The target is a bacterial protein containing an integrase SAM-like N-terminal domain, and the sequence used here may be just one domain of it. The site lies mostly on helices and mixes hydrophobic side chains with charged ones, chiefly lysines. The binder is a nanobody.

Target sequence: MNEQKQLSEVIDLWKIDKKQYVKKSSFSAYTLLIENHLLPNFGNKIAIEEADVQNFVFQKLETGLSHKTIKDILIVLKMILKFGAKNKWLQYTPFDIQFPTEREKHTIEVLTKSDQKK

Starting nanobody: QVQLQESGGGLVQAGGSLRLSCAASGRTVSDLTNGWFRQAPGTEREFVAAISGIDGEPYYADSVKGRFTISIDKAKNTVYLQMNSLKPEDTAVYYCAASDDDLIFGGYDYWGQGTQVTVSS

All structures and binding outcomes described here come from computation, not experiment. Residues are numbered sequentially along each chain rather than by an antibody scheme.

At the start, the nanobody's CDR2 places I54 against target M79 and K82, D55 in a salt bridge with target K78, and Y59 against target K71. In CDR3, D101 meets target S26 and Y30, L103 lies against target Y30 and D72, and D109 pairs with target K23. The backbone of binder I104, F105 and G106 hydrogen-bonds to target D72.

The first design makes the swap S52I in CDR2, where the serine only grazes target I75. Predicted affinity decreases, and the starting nanobody remains the current lead. The variant cannot be placed reliably on the target, so there are no new contacts to explain the loss.

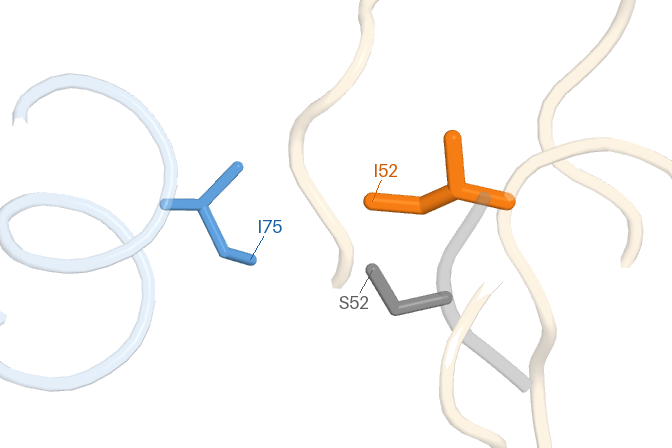
Binder swap S52I beside target I75, with the old side chain in gray, the new one in orange and the target's residues in blue. Each close-up shows one of several predicted models, with close polar atoms joined by dashes; the description keeps to bonds found in a majority of the models.

In CDR3, D102L replaces an aspartate that also makes only light contact with target I75. The modelled interaction gets stronger, and this design becomes the current lead. The leucine brushes target I75 and M79, the pose shifts, and binder L103 gains contact with I75. A hydrophobic side chain probably suits this nonpolar patch better than a carboxylate, which is costly to strip of water, though some of the benefit may come through its repositioned neighbour.

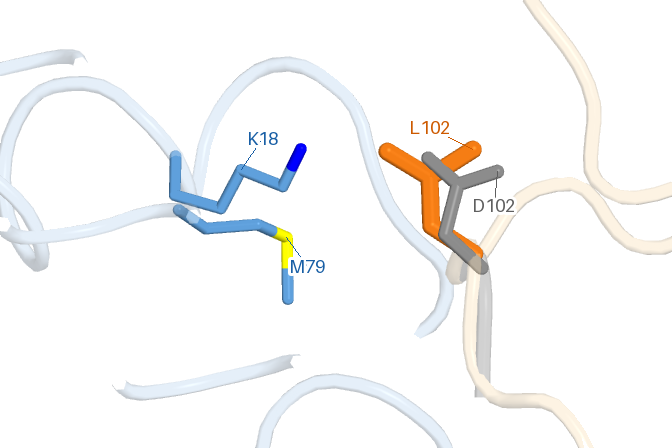
Binder swap D102L, shown with target K18 and M79.

Next, F105S exchanges a ring that rests against target K68, K71 and D72 for a small polar group. Predicted binding is improved, so F105S joins D102L in the current lead. The serine keeps the backbone hydrogen bond to target D72 and adds one from its hydroxyl. As the nanobody resettles, its Y59 and I104 gain contact with target K68, while its G106 loses the bond to D72. A small hydrogen-bond donor seems to match this charged spot better than a bulky aromatic ring.

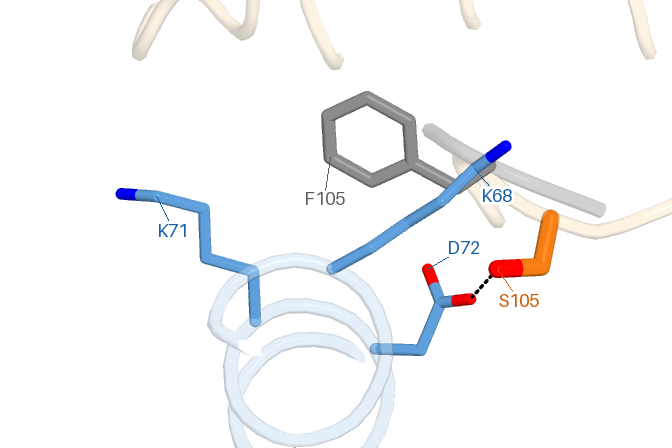
Binder swap F105S, shown with target K68, K71 and D72.

I104V shortens a CDR3 side chain that now lies across target K68, K71 and I75. Predicted affinity decreases, and the isoleucine stays. Valine holds on to K68 and the backbone bond to target D72, but no longer rests on K71 or I75. The missing carbon apparently supplies the reach needed to cover this face of the helix.

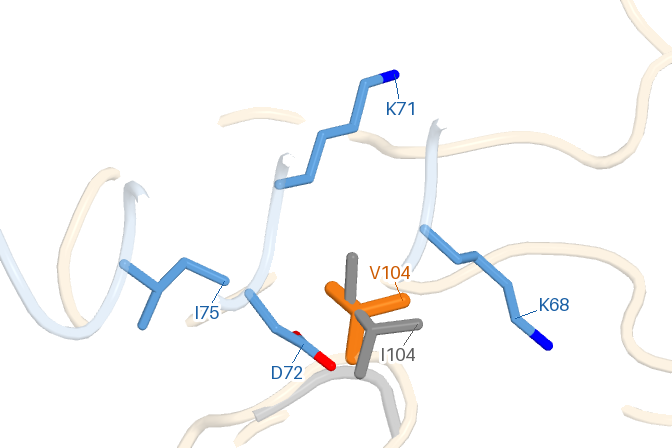
Binder swap I104V among target K68, K71, D72 and I75.

S52I is now made in the current lead, where the serine sits snugly against target I75. The modelled interaction gets much weaker, and the swap is dropped. Isoleucine still contacts I75, but binder I54 loses target M79 and binder D101 loses its hydrogen bond to target S26. Extra bulk here may push other parts of the interface out of register.

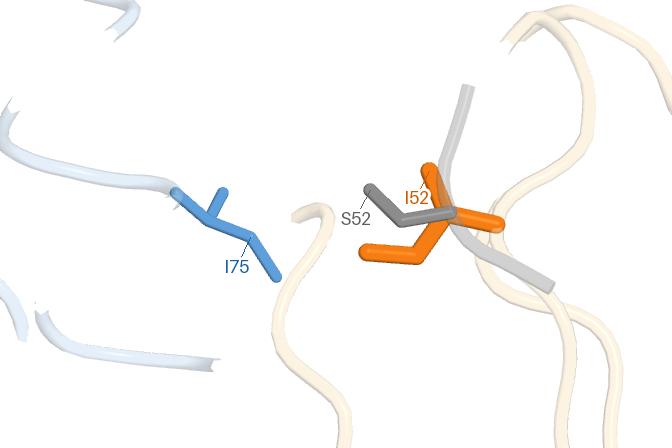
Binder swap S52I next to target I75.

The next design, I54S, changes a CDR2 residue that nestles among target I75, K78, M79 and K82. Predicted binding is reduced, leaving the current lead in place. The pose shifts, serine offers only a backbone hydrogen bond to K82, and the bond from binder D101 to target S26 disappears. The likely cost is lost hydrophobic contact, both with I75 and M79 and with the carbon stems of the lysines.

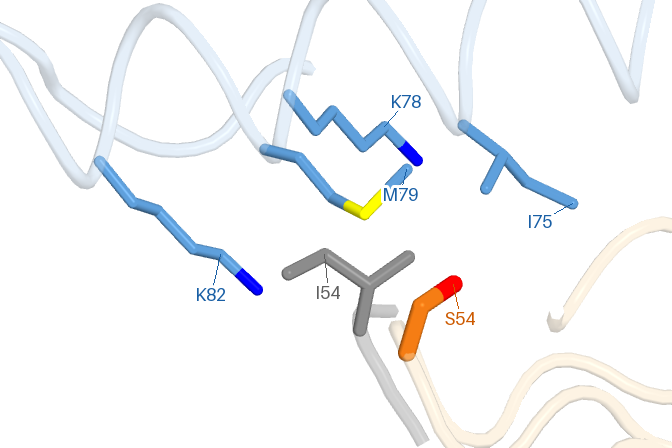
Binder swap I54S, shown with target I75, K78, M79 and K82.

I54L puts an isomer in place of the same isoleucine, facing target I75, K78, M79 and K82. Predicted binding is essentially unchanged, and the current lead keeps I54. Leucine retains I75, M79 and K82 while giving up K78. This suggests that the position tolerates different shapes as long as a hydrophobic group covers the patch.

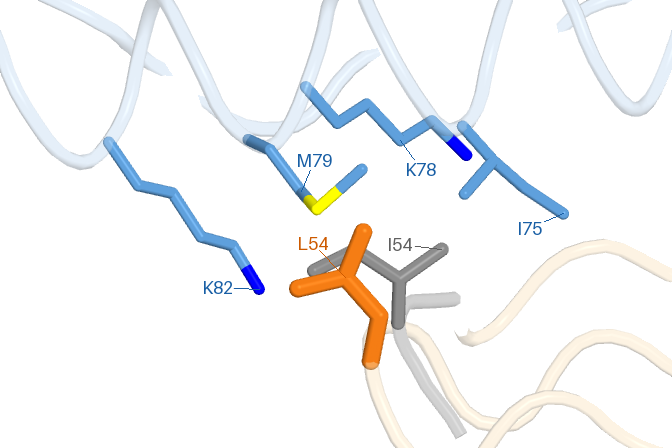
Binder swap I54L, shown with target I75, K78, M79 and K82.

Back in CDR3, L103I moves the branch point of a leucine that touches target Y30, D72 and I75. Predicted affinity decreases sharply, so leucine is retained. Isoleucine keeps Y30 and D72 but misses I75, and binder D101 no longer rests on Y30. Branching next to the backbone probably alters both the side chain's reach and the way the loop sits.

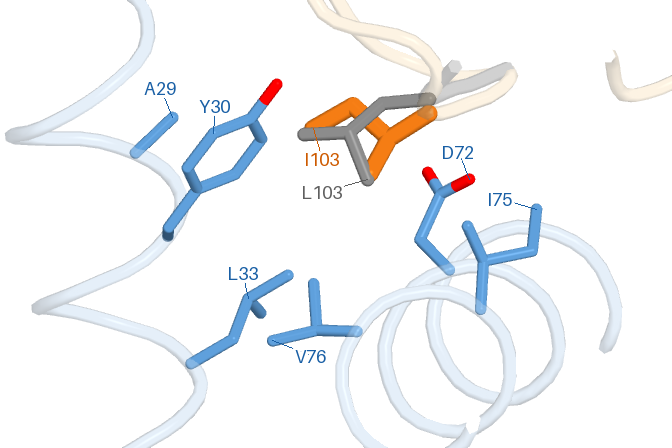
Binder swap L103I amid target residues including Y30, D72 and I75.

L102I makes the same exchange one residue earlier, where the current lead's leucine leans on target M79. Predicted binding is greatly reduced, and the swap is set aside. No dependable bound arrangement emerges, which leaves the cause uncertain. Since the two residues are isomers, hydrophobicity alone seems insufficient here.

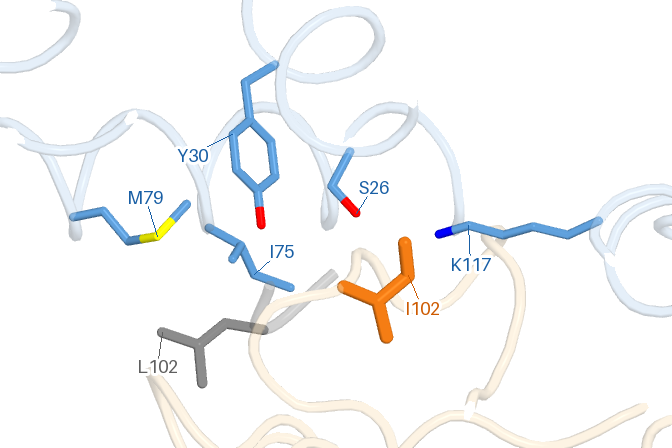
Binder swap L102I amid target residues including S26, Y30, I75 and M79.

With S52Y, an aromatic ring replaces the serine lying against target I75. The modelled interaction becomes far weaker, and the serine stays. Tyrosine contacts target K71 and I75 and hydrogen-bonds to both the side chain and the backbone of target D72. However, binder L103 and I104 lose their hold on I75, and binder D101 loses its bond to target S26. The ring appears to win its own contacts by displacing more valuable ones.

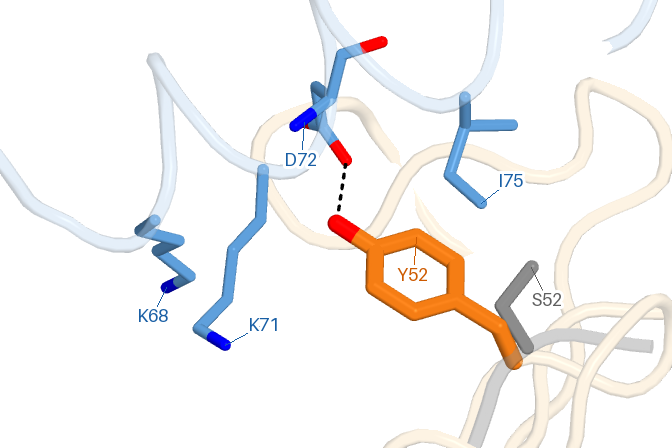
Binder swap S52Y, shown with target K68, K71, D72 and I75.

L103K introduces a positive charge where leucine meets target Y30, D72 and I75. There is a large decrease in predicted affinity, and the current lead stands. The variant has no trustworthy pose to inspect. Although lysine could in principle pair with D72, its charge is plausibly a poor fit beside Y30 and I75 on a surface already rich in lysines.

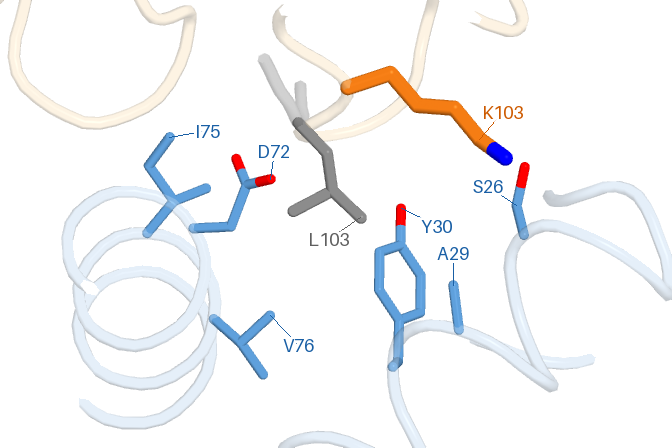
Binder swap L103K laid onto the earlier design's pose, with target residues including Y30, D72 and I75.

In CDR2, Y59M replaces a tyrosine that lies along target H67, K68 and K71. Predicted affinity holds about level, and the swap is not carried forward. Methionine touches the same residues. General side-chain contact therefore seems to matter more here than the ring or its hydroxyl.

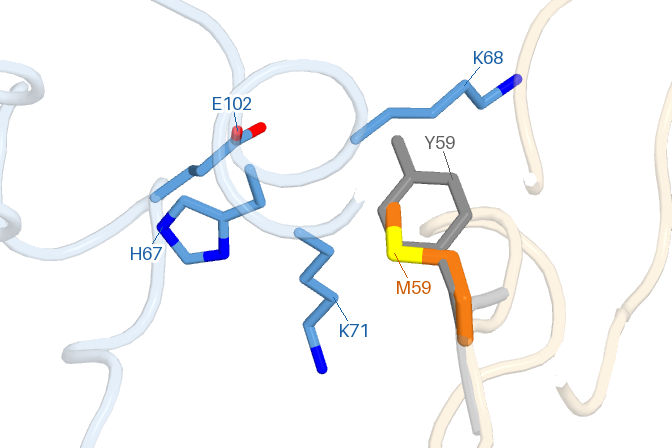
Binder swap Y59M near target H67, K68 and K71.

I104S puts a small polar residue where isoleucine spans target K68, K71 and I75. Predicted binding is strongly reduced, so I104 remains. The complex cannot be modelled with confidence, but the result fits the valine design: serine would offer even less nonpolar surface to the helix.

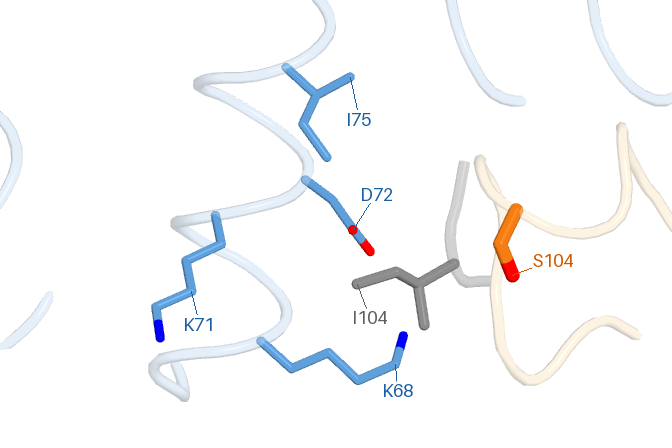
Binder swap I104S, shown with target K68, K71, D72 and I75.

L102W enlarges the side chain resting on target M79. The modelled interaction weakens greatly, and leucine is kept. Tryptophan still contacts M79, so the contacts do not explain the drop. Its large, rigid ring may simply be hard for the loop to accommodate.

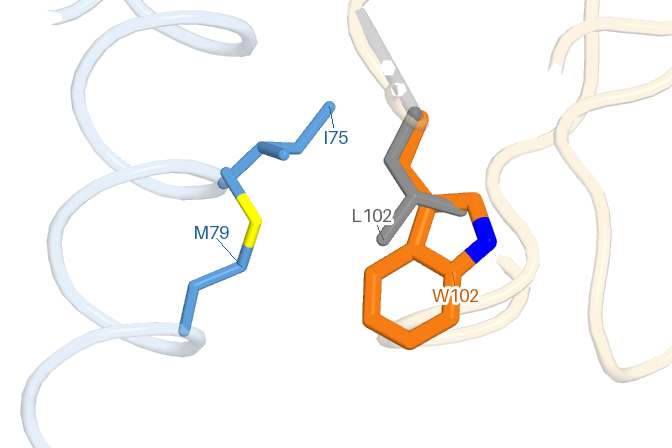
Binder swap L102W beside target I75 and M79.

L102E trades that same leucine, with its contact to target M79, for an acid. Predicted affinity decreases steeply, and the current lead is unaltered. Glutamate forms a salt bridge with target K18 and a hydrogen bond to target Y30, but leaves M79. These polar bonds probably cannot repay the cost of dehydrating a charge and losing hydrophobic contact, in keeping with leucine's earlier advantage over aspartate.

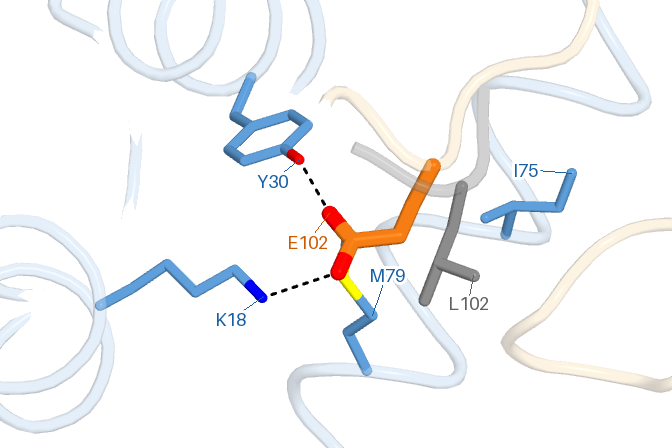
Binder swap L102E, shown with target K18, Y30, I75 and M79.

I104H brings an imidazole ring to the position that touches target K68, K71 and I75. Predicted binding is much reduced, and the swap is discarded. The variant's placement is too uncertain to assign contacts. Together with valine and serine, histidine suggests that this spot needs both the length and the aliphatic character of isoleucine.

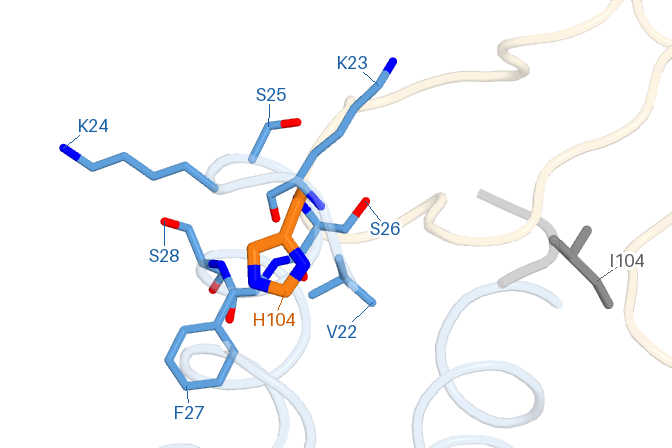
Binder swap I104H laid onto the earlier design's pose, with target residues V22 through S28.

I54V trims the CDR2 isoleucine that sits among target I75, K78, M79 and K82. Predicted affinity increases, and this design becomes the current lead. Valine keeps I75 and M79 and makes a backbone hydrogen bond to K82. Serine made that bond without the hydrophobic contact, and leucine made the contact without the bond, so valine may benefit from having both. Binder D101 again loses its hydrogen bond to target S26, which suggests that this loss alone does not explain the earlier setbacks.

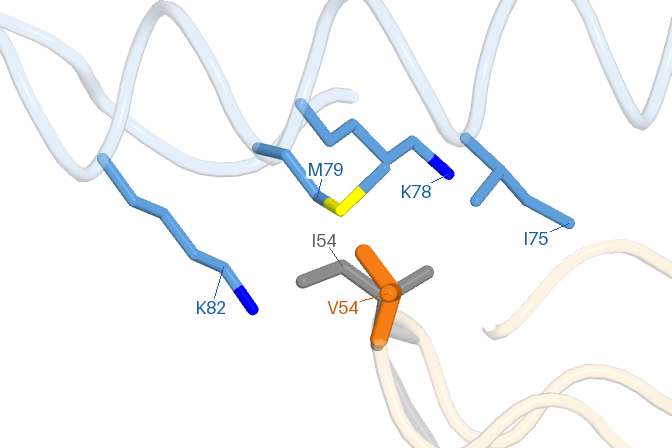
Binder swap I54V, shown with target I75, K78, M79 and K82.

The best design overall is I54V/D102L/F105S. Its predicted binding is greatly improved over the starting nanobody, and its interface is modelled with confidence.

Final nanobody: QVQLQESGGGLVQAGGSLRLSCAASGRTVSDLTNGWFRQAPGTEREFVAAISGVDGEPYYADSVKGRFTISIDKAKNTVYLQMNSLKPEDTAVYYCAASDDLLISGGYDYWGQGTQVTVSS

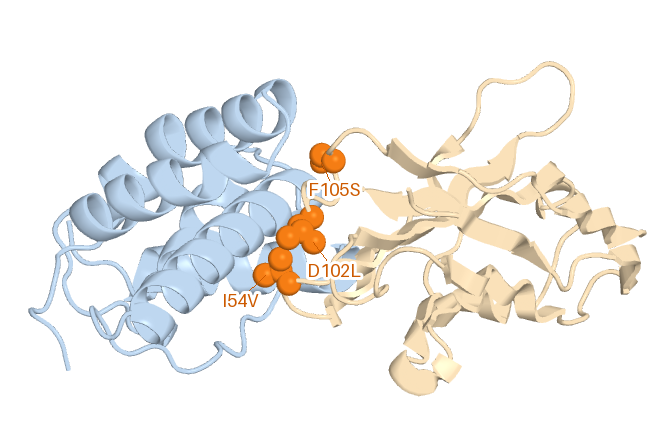
The whole final complex, with the target in pale blue, the nanobody in pale orange and the side chains of I54V/D102L/F105S as orange spheres.

The predictions favor a binder that covers target Y30, I75 and M79 with closely fitted aliphatic side chains. Among the residues tried, that means leucine at binder positions 102 and 103, isoleucine at 104, and valine at 54, where isoleucine and leucine are tolerated. Target D72 is best served by hydrogen bonds from the CDR3 backbone and a serine at 105, while binder position 52 does best staying small. Around this core, binder D55 and E57 pair with target K78, binder D109 pairs with target K23, and binder D101 rests on target S26 and Y30, although no swap tests these residues. Binder position 59 accepts either tyrosine or methionine.

The predictions disfavor bulk at binder position 52, serine at 54, charge or altered branching at 102 and 103, a large ring at 102, and a shorter or polar side chain at 104. On this target, a new hydrogen bond or salt bridge is not expected to help if it costs the hydrophobic contact with I75 or M79.